# Fitting a helical minibinder to archease

How do you grip a surface where greasy side chains sit among charges and exposed backbone? This site on archease, from a Candidatus Woesearchaeota archaeon, is mostly loops, and a binder must cover their hydrocarbon while compensating any polar groups it takes away from water.

Target sequence: MKSKIEEITLKANAESLEKTFSKMATELYNLVIEVEEIDLISTRTIILRSRDLKNLLYQFLKRLFDLANNDLFVLSSVKSLTIEQISEEYMLNSILIGDKMKPEYKVKDIIKQITDRNILIKEDLQGTHAQINLVIERRNVQEENKNEV

Starting minibinder, 72 residues: MEELSEEEREIAREAEEMADEIMEEVERRGISGLFAVLFAEEALASVEDPRLQSYALRVVIERLERWLERRR

Structure prediction before any mutation:
């Protein structure tokens, strides 16, 4: 079994900040499992506060990563996500729905680290954009029996 | 009350032994969560009997769950 460690940029675009955060969550989990195959059995709640949106995104994805590793929770979808500004802080409140890990769910790749590199949140004519870099381990990489040119 | 056949009991016993070996290696390597599940899937990939393979993986996942619950 061969594996490869690489740093990638996870990106999402949606019509609002809240939907962009939600899409980042499902895109993150789609690297690890097939979210469309996950049963809707249990929920998890994430509540976070941060003075800046970039750190809020980082902490949100870190919490999602921790759910997979410390709670064996596998995400199917984000049931709700709100971001409110209260005084000098943003407050994120999210309800996630999915399941606990079981043998029927196949793990694809492994997220090694949520980094604090290349974090961007911006709005333009196409909507809200977010990105952040991850370190991942690709599993089951097959090399073709051909000369690399 | 339904009893397991002799063959089913032997498969379960062998699955528990394989899960023990896998969990020891998981602990030695300091891996957890879904990475530990992936490690177990890879370790069991060569097992020819799919009943044993599936049973052992289920045992590993259950042990990981119990371990995490005790830390709460």
């Amino acid at each position: 079994m061969k594996s490869k460690i690489e740093e990638i940029t996870l990106k999402a675009n949606a019509e609002s900040l809240e939907k962009t955060f939600s899409k980042m969550a499902t895109e993150l989990y789609n690297l690890v499992i097939e979210v469309e195959e996950i049963d809707l059995i249990s929920t998890r709640t994430i509540i976070l506060r941060s003075r800046d949106l970039k750190n809020l995104l980082y902490q949100f994805l870190k919490r999602l990563f921790d759910l997979a590793n410390n709670d064996l929770f596998v995400l199917s979808s984000v049931k709700s996500l709100t971001i409110e500004q209260i005084s000098e802080e943003y407050m994120l409140n999210s309800i996630l729905i999915g399941d606990k890990m079981k043998p029927e769910y196949k793990v694809k790749d492994i997220i090694k680290q949520i980094t604090d590199r290349n974090i961007l949140i911006k709005e333009d004519l196409q909507g809200t954009h977010a990105q952040i870099n991850l370190v991942i381990e690709r599993r089951n990489v097959q090399e073709e029996n051909k000369n690399e040119v | 009350m339904e009893e397991l056949s002799e063959e089913e009991r032997e498969i379960a016993r062998e699955a528990e032994e394989m899960a023990d070996e896998i969990m020891e290696e998981v602990e030695r390597r300091g891996i957890s969560g879904l990475f530990a599940v992936l490690f177990a899937e890879e370790a069991l990939a060569s097992v020819e009997d799919p009943r044993l393979q599936s049973y052992a993986l289920r045992v590993v996942i259950e042990r990981l769950e119990r371990w995490l619950e005790r830390r709460r």

Every structure and binding outcome here is computed, and none is an experimental measurement. Each design makes one or two swaps in the binder and replaces the running best only if it ranks higher.

## 1. Position 41

Problem: What does E41Q, in the binder's second helix, do to the starting design?

Solution: It is predicted to boost binding greatly and becomes the running best. Glu41 only grazes the target, whereas Gln41 rests against target Val107 and hydrogen-bonds to the backbone there and at Tyr105. Unlike a carboxylate, an amide can donate hydrogen bonds, which probably suits this exposed loop. The backbone bond to target Asn69 also shifts from binder Gly33 to Leu34.

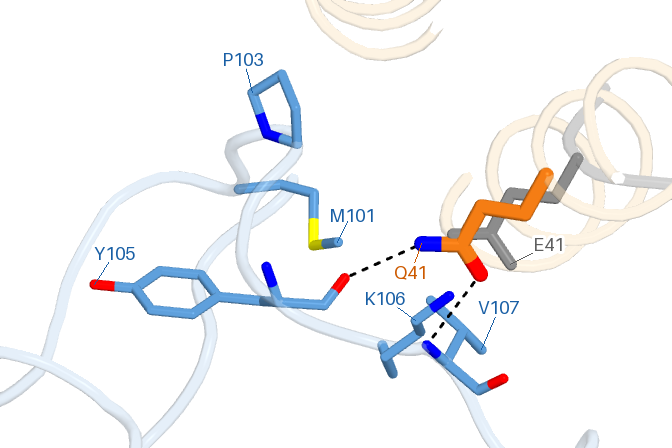
E41Q beside target Tyr105 and Val107, with the old side chain gray, the new one orange and target residues blue. The close-ups each come from a single predicted structure, whose polar contacts are dashed; a bond that most other predictions lack is treated as absent in the text.

## 2. Positions 68 and 72

Problem: How does L68D/R72M fare at the binder's C-terminal end?

Solution: Computed binding goes down. Binder Leu68 loses its hold on target Asn70 and Leu72, while binder Arg72 gives up a hydrogen bond to target Asn70 and a salt bridge to Asp71. Neither replacement finds a steady partner, and the backbone bond to target Asn69 disappears.

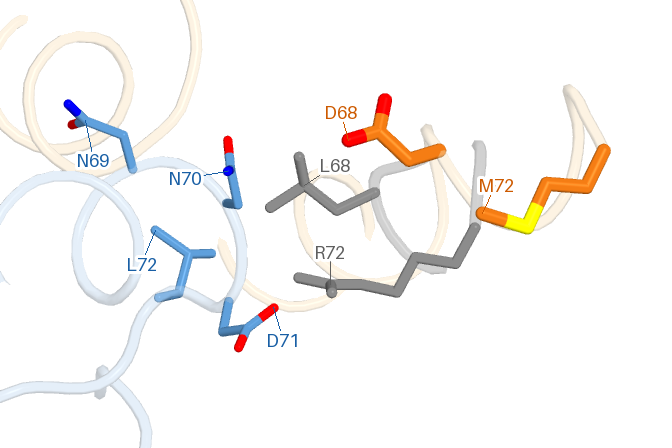
L68D/R72M near target Asn70, Asp71 and Leu72.

## 3. Positions 33 and 34

Problem: What about G33A/L34M, where the second helix begins?

Solution: The ranking holds level. Ala33 leans on target Leu72, and Met34 trades target Val74 for Val32 and Leu72. Losing the backbone bond to target Asn69 and binder Glu65's salt bridge to target Lys100 may offset the new packing.

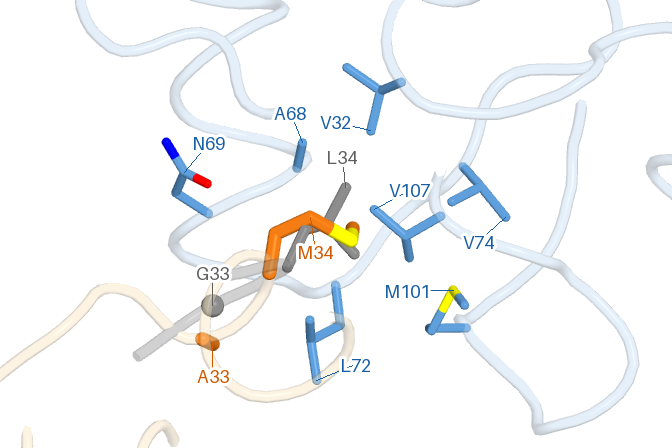
G33A/L34M with target Val32, Ala68, Leu72 and Met101.

## 4. Positions 33 and 58

Problem: How does G33D/R58M, in a loop and the third helix, compare?

Solution: It ranks far lower. Asp33 presses against target Asn69, whose backbone bond to binder Leu34 is lost. Met58 keeps Arg58's contact with target Pro103 but cannot pair with Glu104. Either swap could be responsible.

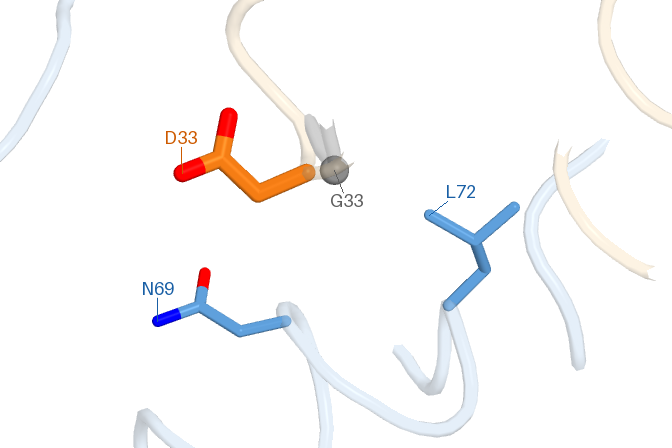
G33D beside target Asn69 and Leu72.

## 5. Position 72

Problem: What happens with R72Q alone?

Solution: Computed binding is essentially unchanged. Gln72 merely brushes target Asn70, giving up arginine's hydrogen bond there and its salt bridge to Asp71. Such links at a chain end may add little because water competes for them.

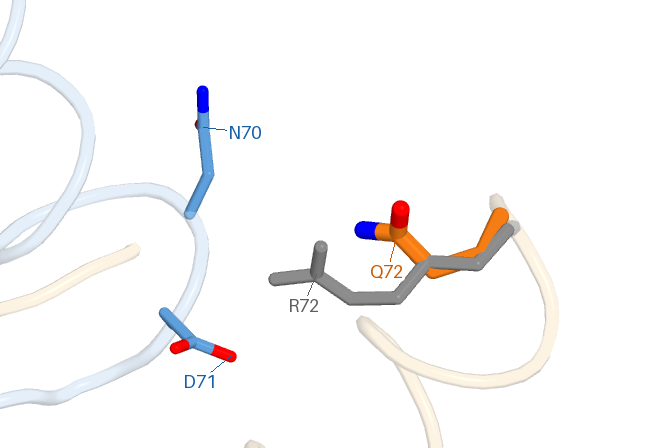
R72Q near target Asn70 and Asp71.

## 6. Positions 42 and 72

Problem: Where does E42F/R72N land?

Solution: It is expected to reduce affinity sharply. Phe42 still touches target Met1 but cannot replace Glu42's salt bridge to Arg139. Asn72 has no lasting contact, and the backbone bond to target Asn69 goes. Since position 72 tolerates glutamine, Phe42 is the likelier cause.

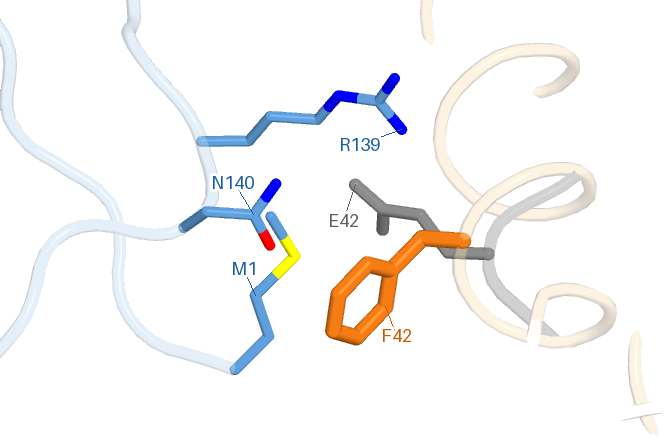
E42F with target Met1 and Arg139.

## 7. Positions 34 and 54

Problem: What does L34M/S54H do across the two helices?

Solution: This design ranks higher, and both swaps enter the running best. Met34 exchanges target Val74 for Leu72 while retaining Ala68, Met101 and the backbone bond to Asn69. His54 settles against target Pro103, which serine hardly reaches. Better coverage plausibly outweighs the lost bridge from binder Glu65 to target Lys100, though neither swap is tested alone.

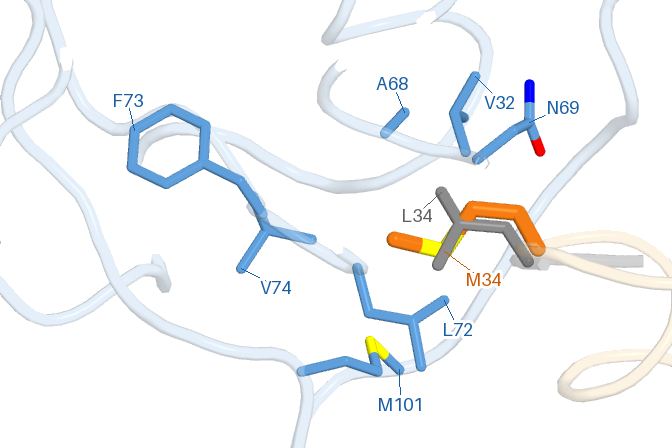
L34M among target Ala68, Asn69, Leu72 and Met101.

## 8. Positions 42 and 58

Problem: And E42F/R58K?

Solution: Computed binding drops steeply. Lys58 preserves the positive charge and the contact with target Pro103, but Phe42 again forfeits the bridge to target Arg139. Binder Phe35 newly touches target Lys112, yet the repeated decline suggests that position 42 needs its acid.

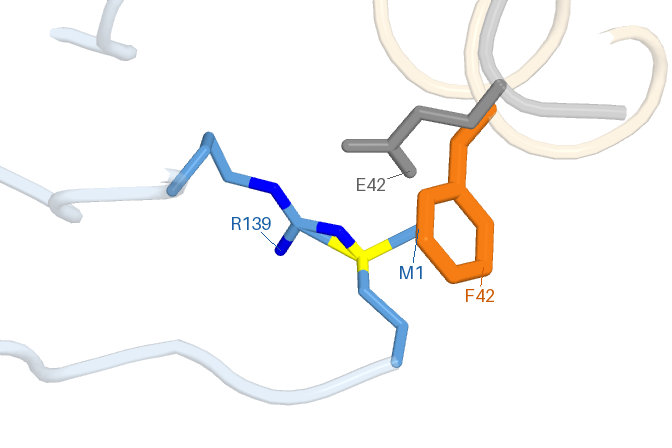
E42F beside target Met1 and Arg139.

## 9. Positions 38 and 72

Problem: How does L38T/R72Q perform?

Solution: It is predicted to diminish binding greatly. Thr38 keeps leucine's target neighbors, Val107, Ile110 and Arg139, but binder Val37 slips off target Val107. Gln72 sheds arginine's polar links, which was harmless earlier, so short, branched threonine probably fills its space poorly.

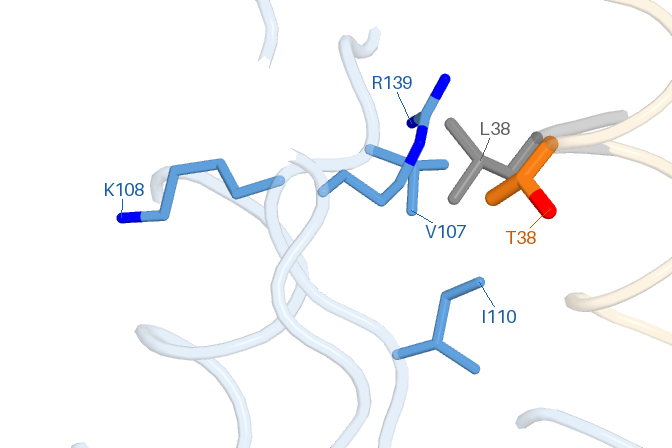
L38T with target Val107, Ile110 and Arg139.

## 10. Positions 35 and 58

Problem: What comes of F35Y/R58A?

Solution: The design ranks about the same. Tyr35 stays against target Ile110 and adds a hydrogen bond to Glu137, perhaps just replacing one with water. Ala58 still meets target Pro103, suggesting that a long side chain is optional there.

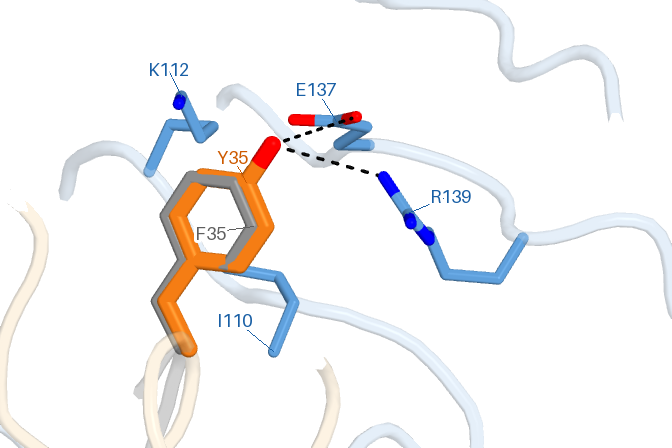
F35Y near target Ile110 and Glu137.

## 11. Positions 38 and 64

Problem: What is the effect of L38I/L64D?

Solution: Computed binding falls a long way. Ile38 keeps the same target neighbors, but binder Val37 and Gln41 lose their packing and hydrogen bond, respectively, with target Val107. Isoleucine branches near the backbone like threonine and may fit similarly badly. Asp64, like leucine, only skims target Leu72, but could unsettle the binder's helix.

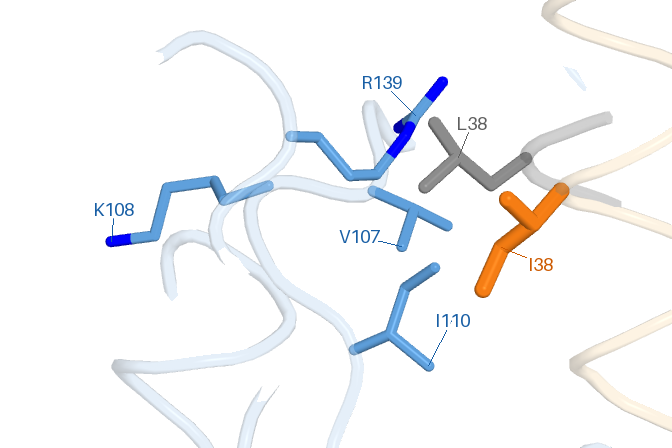
L38I beside target Val107, Ile110 and Arg139.

## 12. Positions 34 and 37

Problem: How does the second helix take M34G/V37P?

Solution: The design ranks far lower, and its placement on the target is uncertain. In the running best, Met34 and Val37 both cover target Met101. Glycine removes a side chain and proline disrupts helical hydrogen bonding, so both packing and fold may suffer.

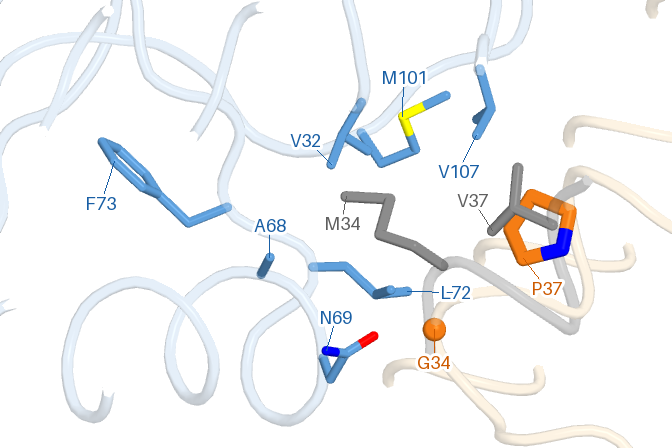
M34G/V37P laid onto the earlier design's pose, near target Ala68, Met101 and Val107.

## 13. Positions 37 and 72

Problem: What does V37D/R72Y yield?

Solution: It is expected to reduce affinity severely, and no reliable bound arrangement emerges. Val37 normally nestles against target Met101 and Val107, where burying a carboxylate should be costly. That seems likelier to matter than losing the terminal arginine.

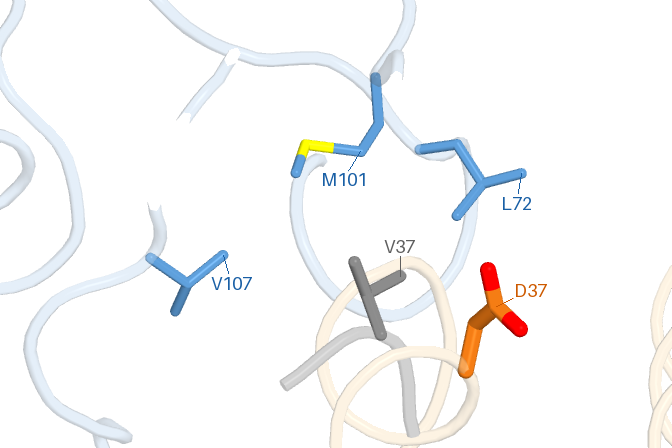
V37D with target Leu72, Met101 and Val107.

## 14. Positions 61 and 64

Problem: How does I61S/L64K, in the third helix, turn out?

Solution: It ranks much lower, with no trustworthy docking position. Ile61 had covered target Met101, Lys102 and Pro103, which small, polar serine probably cannot do. Leu64 had scarcely met the target, though lysine there might disturb the binder itself.

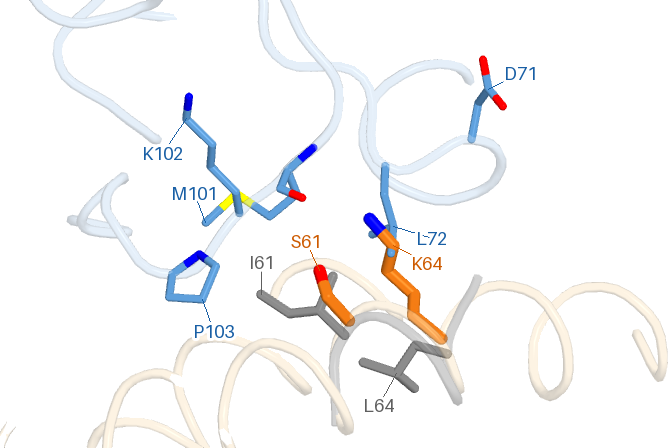
I61S/L64K overlaid on the earlier design's pose, near target Leu72, Met101 and Pro103.

## 15. Positions 64 and 65

Problem: What do the aromatic rings of L64Y/E65F bring?

Solution: They are predicted to diminish binding. Both close in on target Leu72, previously only grazed from these positions, and Phe65 also meets target Lys100. However, binder Leu68 loses target Leu72 and binder Arg72 loses its bond to target Asn70, so the rings may displace existing contacts.

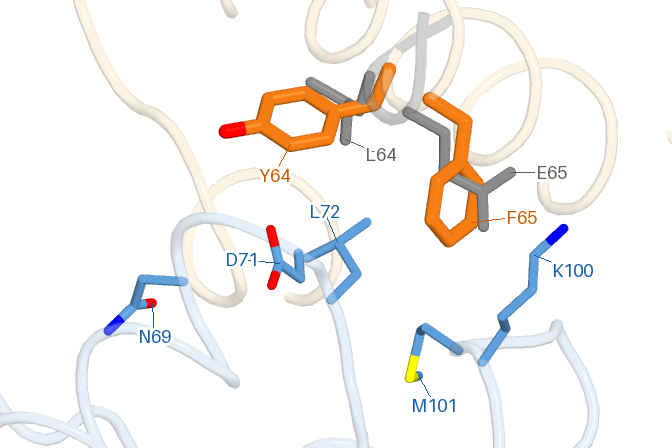
L64Y/E65F around target Leu72 and Lys100.

## 16. Positions 65 and 72

Problem: Where does E65M/R72Q leave things?

Solution: Computed binding stays about level. Met65 lies against target Leu72, Lys100 and Met101, which glutamate only skirts, while Gln72 again drops arginine's polar links. The contacts do not explain why the extra packing earns nothing.

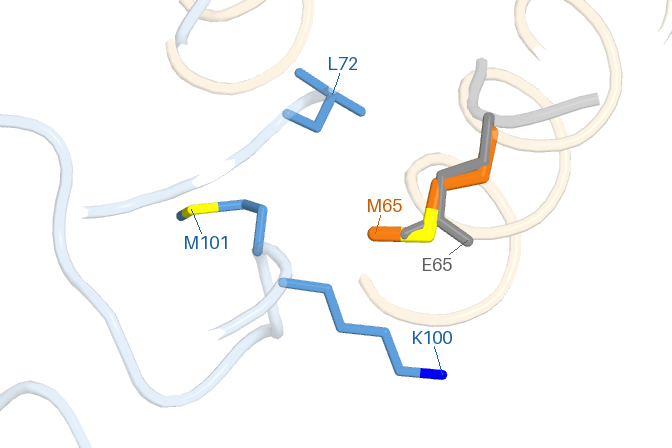
E65M with target Leu72, Lys100 and Met101.

## 17. Positions 35 and 38

Problem: What happens when F35E/L38R puts charges on the second helix?

Solution: The pair is expected to enhance affinity and joins the running best. Glu35 keeps touching target Ile110 and forms a salt bridge to Lys112, despite sitting near the like-charged Glu137. Arg38 retains leucine's contacts, hydrogen-bonds to the backbone of target Lys108 and pairs with target Glu137. Its long stem probably substitutes for leucine while its tip reaches polar partners, though the swaps' contributions cannot be separated.

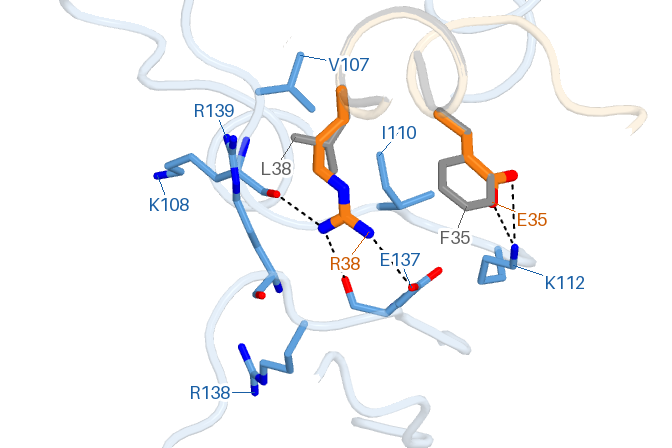
F35E/L38R with target Lys108, Ile110, Lys112 and Glu137.

## 18. Positions 57 and 65

Problem: What does trimming the third helix with L57V/E65A do?

Solution: The ranking hardly moves. Val57 maintains leucine's contact with target Pro103, and Ala65 replaces a glutamate that was only loosely engaged, so little seems to be lost.

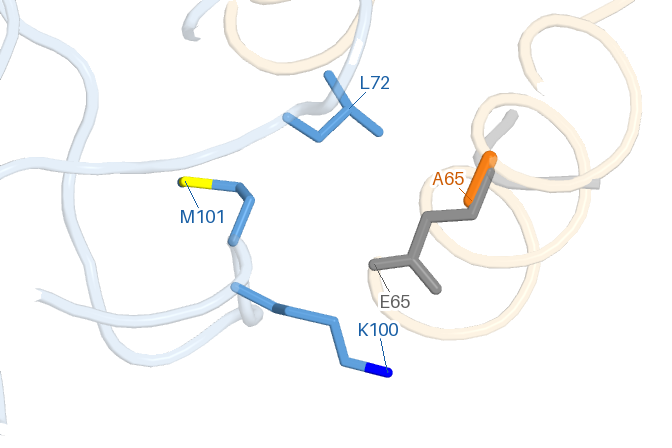
E65A near target Leu72, Lys100 and Met101.

## What this target wants

The overall best is design 17, carrying L34M/F35E/L38R/E41Q/S54H. It ranks far higher than the start, and its interface is confidently modelled.

Final sequence: MEELSEEEREIAREAEEMADEIMEEVERRGISGMEAVRFAQEALASVEDPRLQHYALRVVIERLERWLERRR

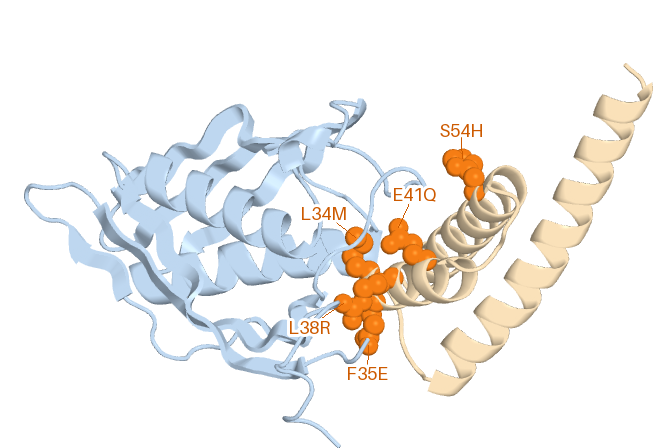
The final complex, with the target pale blue, the binder pale orange and side chains that differ from the start as orange spheres.

The predictions favor a hydrophobic center: binder Met34, Val37 and Ile61 around target Met101, with binder His54 and Leu57 against target Pro103 and binder Leu68 against target Leu72.

Around it, they favor matched polar groups. The clearest is an amide at binder position 41 for the backbone of target Tyr105 and Val107. Binder Glu42 pairs with target Arg139, and binder Glu35 and Arg38 together meet target Lys112 and Glu137. Binder positions 58, 65 and 72 appear more forgiving.

Judging mostly from paired swaps, the predictions disfavor shrinking or charging the hydrophobic center, putting glycine and proline in the second helix, branching near the backbone at 38, replacing the acid at 42, and crowding 64 and 65 with rings.